Scientist: The site on this sulfate transporter/antisigma-factor antagonist STAS protein from Methylomonas mixes greasy helix surfaces with charged side chains and exposed backbone. How does a nanobody cover the former while satisfying the polar groups?

The target is: MSFETKIESGILYIKISGRFDFSLHKEFRDASNQFVPDIKKIEVDLSKTDYLDSSALGMLLILRDKAAGNKDAVVIKGATADVKKILQIANFDKLFTVS

The starting nanobody is: QVQLVESGGGSVQAGGSLRLSCVASGDIDDNLIFGWFRQAPGKEREGVAALFPALGLAYYADSVKGRFTVSLDNAKNTVYLQMNSLKPEDTALYYCAALRVRFSARRGPAVSLYWGQGTQVTVSA

The predicted pose of the binder on its target:
């Protein structure tokens, strides 16, 4: 459906409406490249996301890589309980220090 | 349904190398995430590496970073774990795993997790 970004007060906002799957990989990668030293935080709003799959999880990990492991720099907002559960499972039980 | 069969384990002296293979069959697509896990006697299973094939991304546990490499041969549906500079503490039963997740507002979450049988790696001092 839509993929929107803006930068405001040192925060990169990303809002994903509709499908969060591999079809957004270019847009997501382009947005992640806006994370430069002047940006202190990335907020990803999933409140309007109605589909997500394994590719979406990999794209979120790209953001954590850009933040050099600072998990406080990437915040996921608006996820439903079901989406939060999937994100918890995909954290691989601390298999990797991605935060 | 996905089946995973590991091979390539064995015994090696510290400093040596081994390459593990995991042949995947069944309902394979780019939405599968592959992982390698290991379990030493008396210890909990721990993650070693993960691969997101569609994105070409690989992730590693800190204890193996720089020494292990995960890869995929799409033509053979085979995931590899190249293990270099092996240490006695790498001794464990190594498992291949595959994960597929999907959420839709209409159908809710779906999570499928598949495991192989394991292959033993023994590293002597």
């Amino acid at each position: 459906m839509s993929f929107e970004t803006k930068i405001e007060s040192g925060i990169l906002y990303i809002k994903i409406s509709g499908r969060f799957d591999f079809s957004l990989h270019k847009e997501f990668r382009d947005a992640s490249n806006q994370f430069v030293p002047d940006i202190k935080k990335i907020e990803v709003d999933l409140s309007k996301t109605d589909y997500l799959d394994s590719s979406a999880l990999g794209m979120l990990l790209i953001l954590r890589d850009k933040a050099a492991g600072n998990k406080d720099a990437v915040v996921i907002k608006g996820a439903t309980a079901d989406v939060k559960k999937i994100l918890q499972i995909a954290n691989f039980d601390k298999l990797f220090t991605v935060s | 349904q996905v089946q995973l069969v590991e091979s390539g384990g064995g015994s090696v002296q510290a400093g040596g190398s081994l390459r593990l293979s995991c042949v995947a069959s069944g309902d394979i697509d780019d939405n599968l995430i592959f992982g390698w896990f290991r379990q030493a006697p008396g210890k909990e299973r721990e993650g070693v590496a993960a691969l997101f094939p569609a994105l070409g991304l690989a992730y590693y546990a800190d204890s193996v970073k720089g020494r292990f490499t995960v890869s995929l041969d799409n033509a053979k549906n085979t995931v590899y774990l190249q293990m270099n500079s092996l240490k006695p503490e790498d001794t464990a039963l190594y498992y291949c795993a595959a994960l597929r997740v999907r959420f839709s507002a209409r159908r809710g979450p779906a999570v499928s997790l598949y495991w192989g049988q394991g292959t033993q790696v023994t590293v002597s001092a």

Colleague: At the outset, its CDR2 loop lies against the target helix around Gly58, while CDR3 hydrogen-bonds to backbone at target Asp50, Leu52 and Ser54. Every structure and binding effect here is computed, not measured. Numbering is sequential along each chain, with no antibody scheme, and substitutions are always in the binder.

Scientist: Should I expect Leu57 to Val and Tyr59 to His, both in CDR2, to boost binding?

Colleague: No, expect about the same, so the starting sequence remains the working design. Valine meets target Ile62 as leucine does. Histidine keeps tyrosine's contact with target Leu61 but loses its hydrogen bond to Asp65, which suggests that bond is dispensable here.

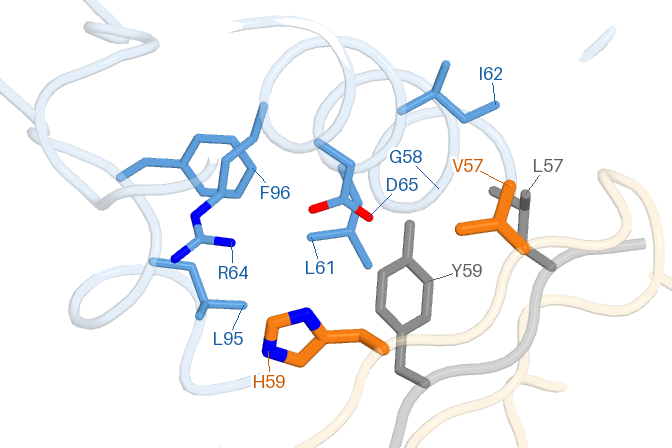
Tyr59 to His and Leu57 to Val near target Leu61, Ile62 and Asp65, with old side chains gray, new ones orange and target residues blue. Only one of the repeated predictions is pictured each time, with dashes for its possible hydrogen bonds; a bond that most other predictions lack is treated as absent in the text.

Scientist: Do Asn31 to Gly in CDR1 and Arg102 to Thr in CDR3 reduce the binder's hold?

Colleague: Yes, the predicted hold is reduced. Glycine keeps a backbone hydrogen bond to target Ser54 but gives up asparagine's side-chain bond and its packing against Asp53 and Ser54. Threonine only grazes target Tyr51, where the long arginine rests. Either loss could matter.

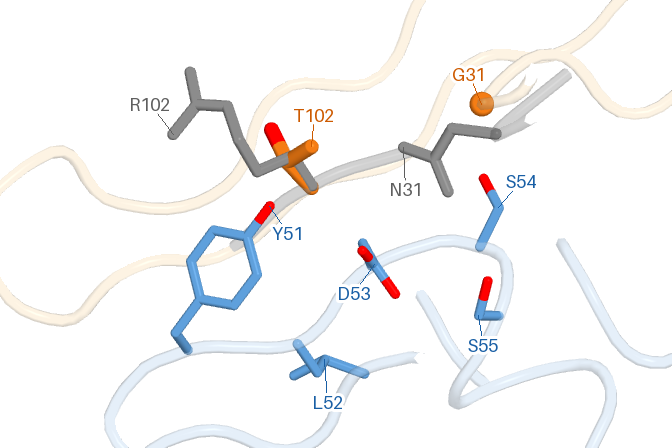
Arg102 to Thr and Asn31 to Gly beside target Tyr51, Asp53 and Ser54.

Scientist: Will Leu55 to Val in CDR2, with Ser104 to Arg and Pro109 to Tyr in CDR3, let it engage more strongly?

Colleague: Yes, more strongly in the model, and this becomes the working design. Valine keeps target Gly58 and Met59, trading Phe22, His25 and Ser55 for Ile62. Arginine lies against target Tyr51, which serine hardly reaches, and tyrosine adds target Lys85 to proline's Asp82 and Ile86. The longer CDR3 side chains plausibly cover more surface, but the three substitutions share the credit.

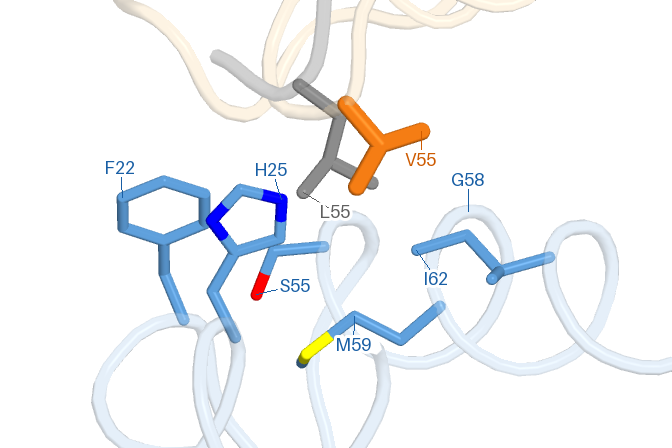
Leu55 to Val among target Phe22, His25, Gly58, Met59 and Ile62.

Scientist: Should I expect a boost from Asp30 to Ser in CDR1 and Val101 to Phe in CDR3?

Colleague: No, expect a decline. Neither residue at 30 steadily touches the target. Phenylalanine keeps valine's hydrogen bonds to target Ser54 and reaches Ile89 and Ala90, but stops packing against Asp53 and Ser54. The ring may be too bulky to sit as valine does.

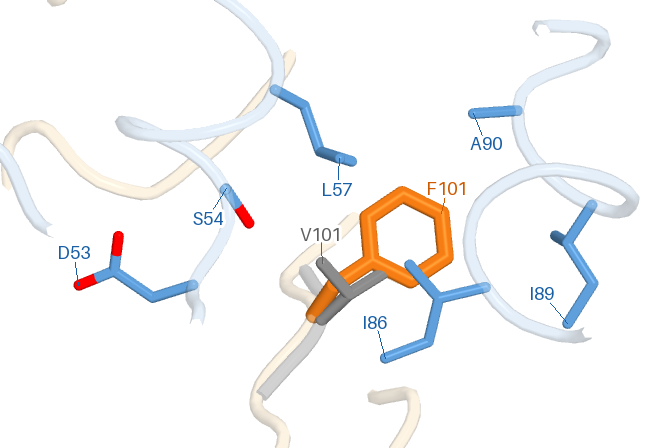
Val101 to Phe near target Ser54, Ile86, Ile89 and Ala90.

Scientist: Do Asn31 to Tyr and Tyr59 to Ser loosen the hold?

Colleague: Yes, the modelled hold loosens. Tyrosine at 31 keeps only the backbone bond to target Ser54, losing asparagine's packing and its bond to the Ser55 backbone. Serine at 59 still touches target Leu61 and swaps a bond to that residue's backbone for one to Asp65. A small amide may suit the start of this target helix better than a ring.

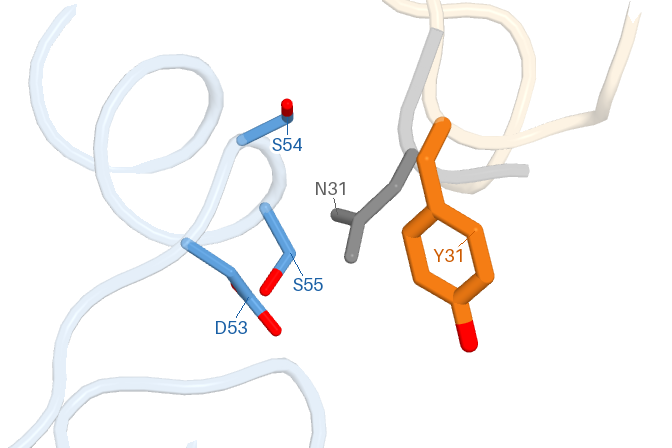
Asn31 to Tyr beside target Asp53, Ser54 and Ser55.

Scientist: Will Leu57 to Lys, Tyr59 to Leu and, in CDR3, Phe103 to Tyr strengthen engagement?

Colleague: Yes, stronger engagement is predicted, and all three enter the working design. Lysine preserves leucine's contacts with target Leu61 and Ile62 and adds a salt bridge to Asp65. Its greasy stem and charged tip suit that mixed patch, which may explain the gain. Leu59 stays against target Leu61 without tyrosine's hydrogen bond, while Tyr103 keeps phenylalanine's contacts with target Asp50, Tyr51, Leu52, Asp82 and Val83.

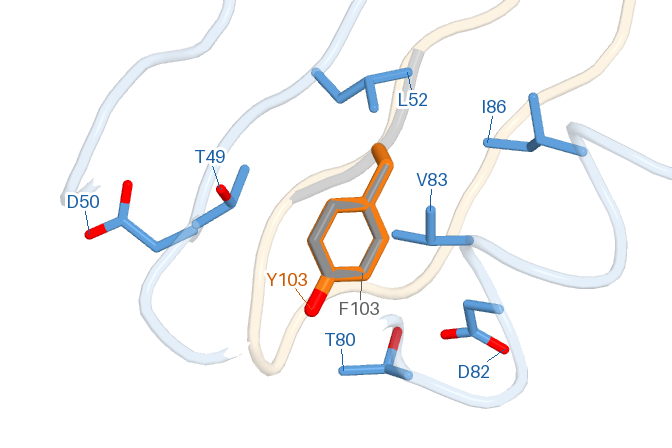
Phe103 to Tyr among target Asp50, Leu52, Asp82 and Val83.

Scientist: Should I expect Arg102 to Thr, Tyr103 to Phe and Tyr109 to Pro to improve binding?

Colleague: No, a decline is likely. Threonine does meet target Tyr51 this time, and phenylalanine adds Ile86 to the existing contacts. Proline, however, loses target Lys85. That is one possible cause, though the substitutions can't be separated.

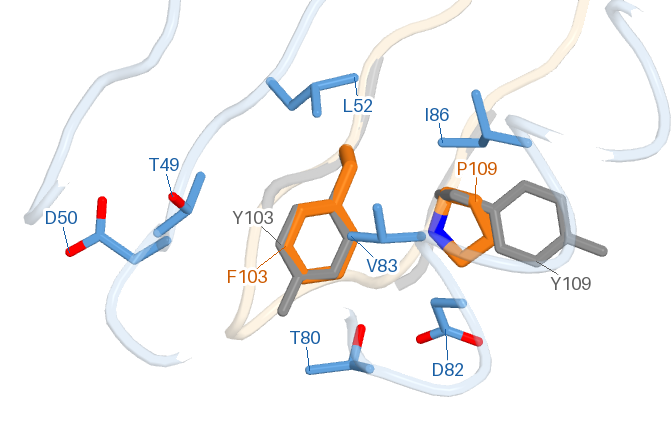
Tyr103 to Phe and Tyr109 to Pro near target Leu52, Asp82 and Ile86.

Scientist: Is the hold reduced by Ile33 to His in CDR1, Phe52 to Glu in CDR2 and Tyr109 to Val?

Colleague: Yes, the prediction is far worse, with no reliable bound arrangement. In the working design, Ile33 touches target Ser54 and Leu57, and Phe52 covers target Leu57, Gly58, Leu61 and Phe92. Burying a charge on that oily patch would probably be costly, but there are no trustworthy new contacts to check.

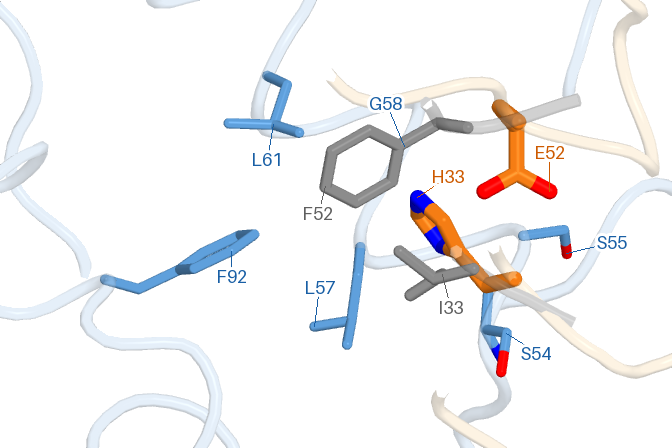
Phe52 to Glu and Ile33 to His by target Ser54, Leu57, Leu61 and Phe92.

Scientist: Will Asn31 to Phe, Phe52 to Ala and Arg102 to Asn make it engage more strongly?

Colleague: No, far less strongly, as modelled. Position 31 keeps its backbone bond to target Ser54, and Asn102 replaces packing against target Tyr51 with a hydrogen bond. Alanine merely brushes target Gly58 and Leu61, so the likeliest problem is the space left by the missing ring at 52.

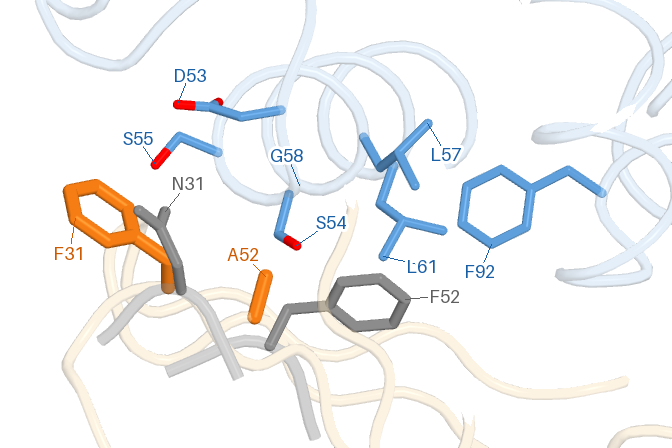
Phe52 to Ala and Asn31 to Phe near target Ser54, Gly58, Leu61 and Phe92.

Scientist: Should I expect a boost from Asn31 to Gly, Ile33 to Val and, in CDR3, Val111 to Pro?

Colleague: No, expect a steep decline, with no dependable placement on the target. Two side chains near target Ser54 shrink, and proline replaces the valine that touches target Ile89. Lost packing or a constrained loop could be responsible, but that is conjecture.

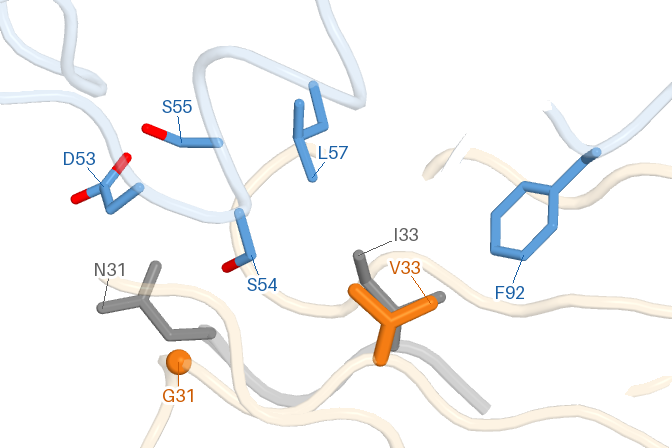
Asn31 to Gly and Ile33 to Val near target Ser54 and Leu57.

Scientist: Do Val101 to Phe and Arg102 to Ile weaken the hold?

Colleague: Yes, the computed hold weakens. Isoleucine still meets target Tyr51, and phenylalanine adds target Leu52 and Leu57, while binder Ile33 loses target Leu57. The ring may be crowding its neighbor, so extra contacts need not mean a better fit.

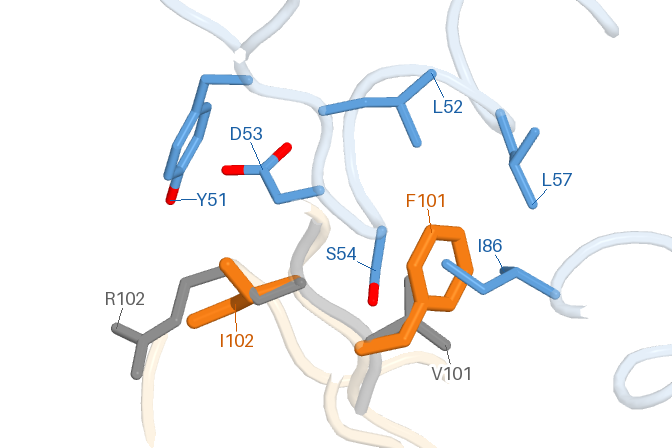
Val101 to Phe and Arg102 to Ile by target Tyr51, Leu52, Leu57 and Ile86.

Scientist: Will Val55 to Ile, Lys57 to Tyr and Tyr103 to Phe let it engage more strongly?

Colleague: No, less strongly in the prediction. Isoleucine adds target Phe22 and Ile62, and position 103 keeps its contacts. Tyrosine at 57 turns the salt bridge with target Asp65 into a neutral hydrogen bond, and binder Phe52 loses target Phe92. Either of those changes might outweigh the added packing.

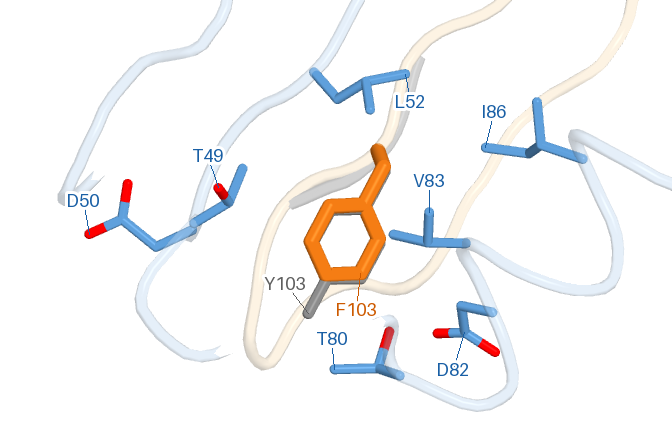
Tyr103 to Phe among target Asp50, Leu52, Asp82 and Val83.

Scientist: Should I expect Phe34 to Tyr in CDR1 and Val101 to Phe to boost binding?

Colleague: No, expect a large decline. The ring at 101 again reaches target Leu57, and now both binder Ile33 and Phe52 lose that residue, which fits crowding. Position 34 has no steady target contact either way, so the contacts don't fully explain the size of the drop.

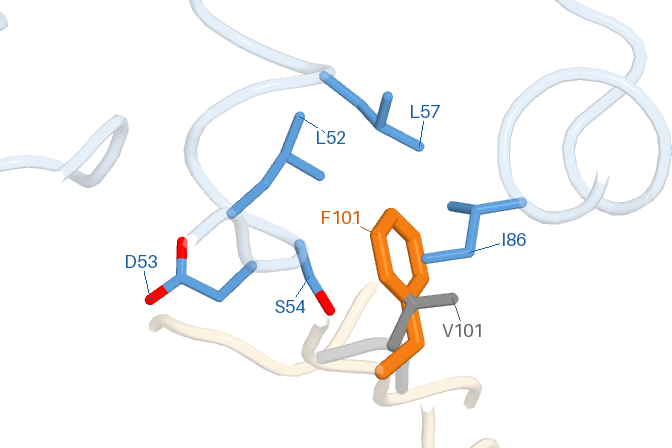
Val101 to Phe near target Leu52, Ser54, Leu57 and Ile86.

Scientist: Do Leu99 to Met and Tyr103 to Pro, both in CDR3, reduce the hold?

Colleague: Yes, the predicted hold falls sharply, and no credible complex emerges. Leu99 normally touches target Ala90, while Tyr103 pairs its backbone with that of target Leu52. Proline has neither an aromatic ring nor a backbone NH, so it could plausibly spoil both packing and pairing.

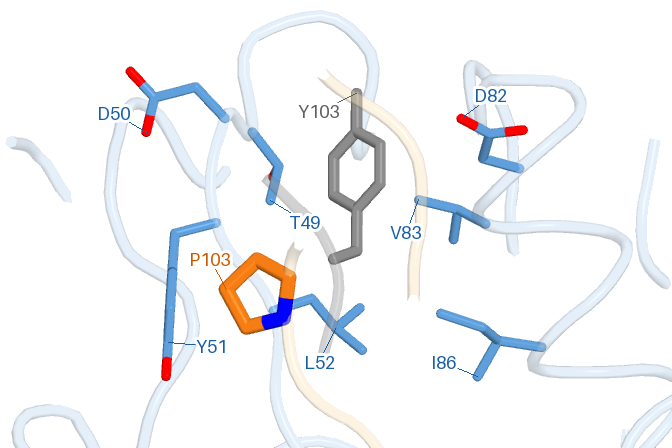
Tyr103 to Pro, laid onto the earlier design's pose, near target Asp50, Leu52 and Val83.

Scientist: Will Asp30 to Ser, with Leu113 to Arg in CDR3, strengthen engagement?

Colleague: Yes, the modelled engagement is stronger, and both join the working design. Leucine makes no steady contact, whereas arginine, a long hydrogen-bond donor, reaches the backbone of target Ile89. Position 30 stays clear of the target, so arginine is the more evident contributor, although removing a negative charge might also help.

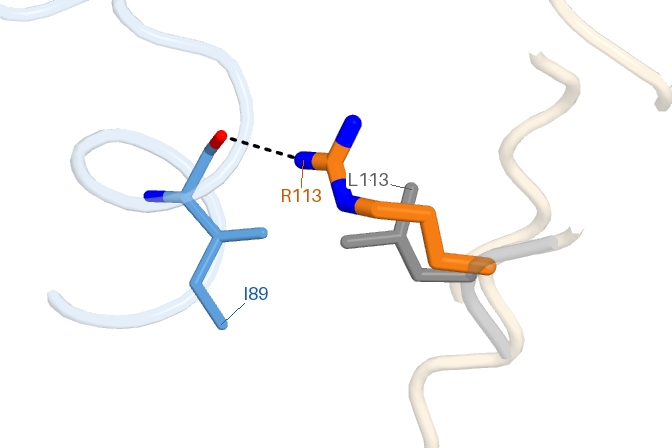
Leu113 to Arg beside target Ile89.

Scientist: Should I expect Lys57 to Leu and Tyr109 to Pro to raise affinity?

Colleague: No, expect it to fall. Leucine keeps target Leu61 and Ile62 but cannot form the salt bridge to Asp65. Proline keeps target Asp82 and Ile86 but loses Lys85. Each gives up a charged neighbor, and either could account for the decline.

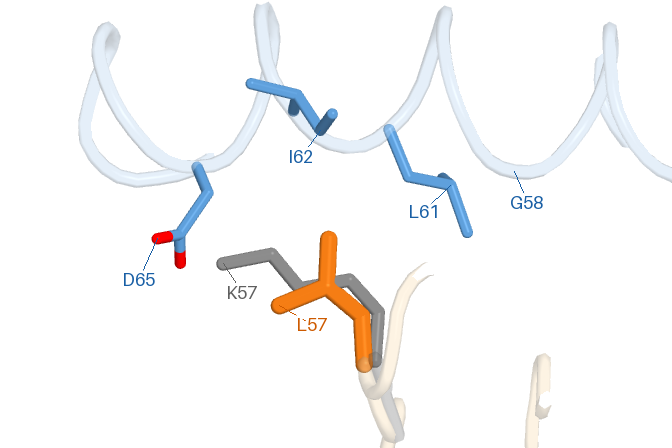
Lys57 to Leu near target Leu61, Ile62 and Asp65.

Scientist: Do Phe52 to Arg and Tyr109 to Glu loosen the hold?

Colleague: Yes, the prediction is much weaker and gives no trustworthy bound structure. Arginine would bring charge to the oily patch under Phe52. Glutamate might pair with target Lys85, but it would also sit near Asp82 and replace a ring lying against Ile86. Both explanations are inferences.

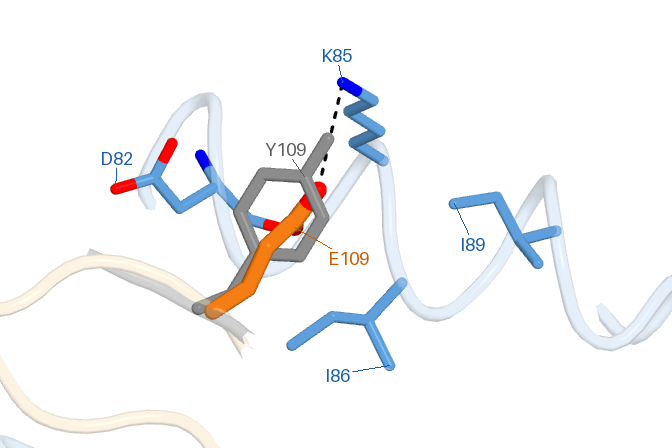
Tyr109 to Glu near target Asp82, Lys85 and Ile86.

Scientist: Will Phe52 to Leu, Tyr109 to Asn and Arg113 to Tyr let it engage more strongly?

Colleague: No, far less strongly in the model. Leucine keeps target Gly58 and Leu61 but misses Leu57 and Phe92. Asparagine trades tyrosine's packing for a hydrogen bond to target Asp82, and Tyr113 loses the bond to target Ile89. With all three sites changed, I can only suspect that hydrophobicity alone is insufficient at 52.

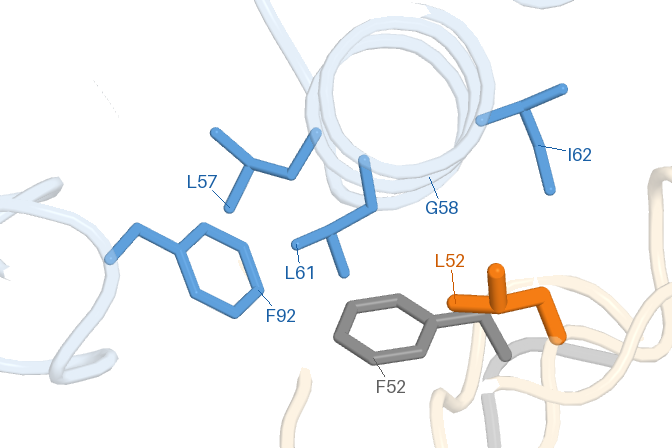
Phe52 to Leu among target Leu57, Gly58, Leu61 and Phe92.

Scientist: Which design comes out best overall?

Colleague: The one from the step that introduces Ser30 and Arg113, which also carries Val55, Lys57, Leu59, Tyr103, Arg104 and Tyr109. It is predicted to bind far better than the start, with a confidently modelled interface.

Its sequence is: QVQLVESGGGSVQAGGSLRLSCVASGDIDSNLIFGWFRQAPGKEREGVAALFPAVGKALYADSVKGRFTVSLDNAKNTVYLQMNSLKPEDTALYYCAALRVRYRARRGYAVSRYWGQGTQVTVSA

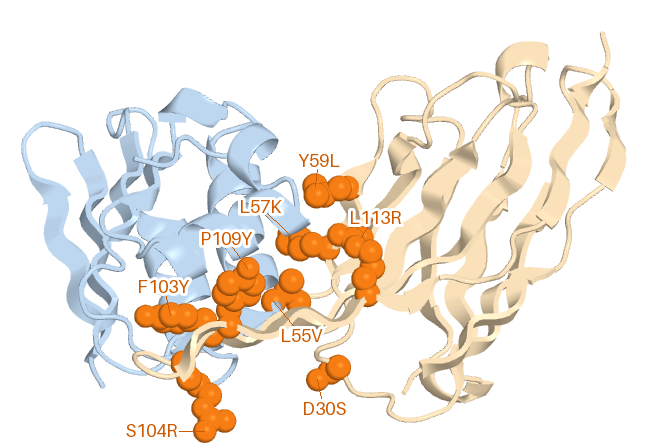
The final complex, with the target pale blue, the binder pale orange and side chains that differ from the start as orange spheres.

Scientist: So what does this target want from a binder?

Colleague: The predictions favor a close-fitting hydrophobic center. That means phenylalanine at binder 52 over target Leu57, Gly58, Leu61 and Phe92, with Ile33 and a compact Val101 near target Ser54. They also favor an aromatic residue at 103, Asn31 at the start of the target helix, and intact backbone bonds from binder 101, 103 and 105 to target Ser54, Leu52 and Asp50.

Around that center they favor long side chains that can combine packing with polar contact: Lys57 at target Asp65, Arg102 and Arg104 against target Tyr51, Tyr109 across target Asp82, Lys85 and Ile86, and Arg113 at the target Ile89 backbone.

They disfavor designs with a charged or smaller residue at 52, phenylalanine at 101, proline at 103 or 111, or no salt bridge from 57. Because substitutions always come in groups, each preference is an inference, best supported at 52 and 101, where the pattern recurs.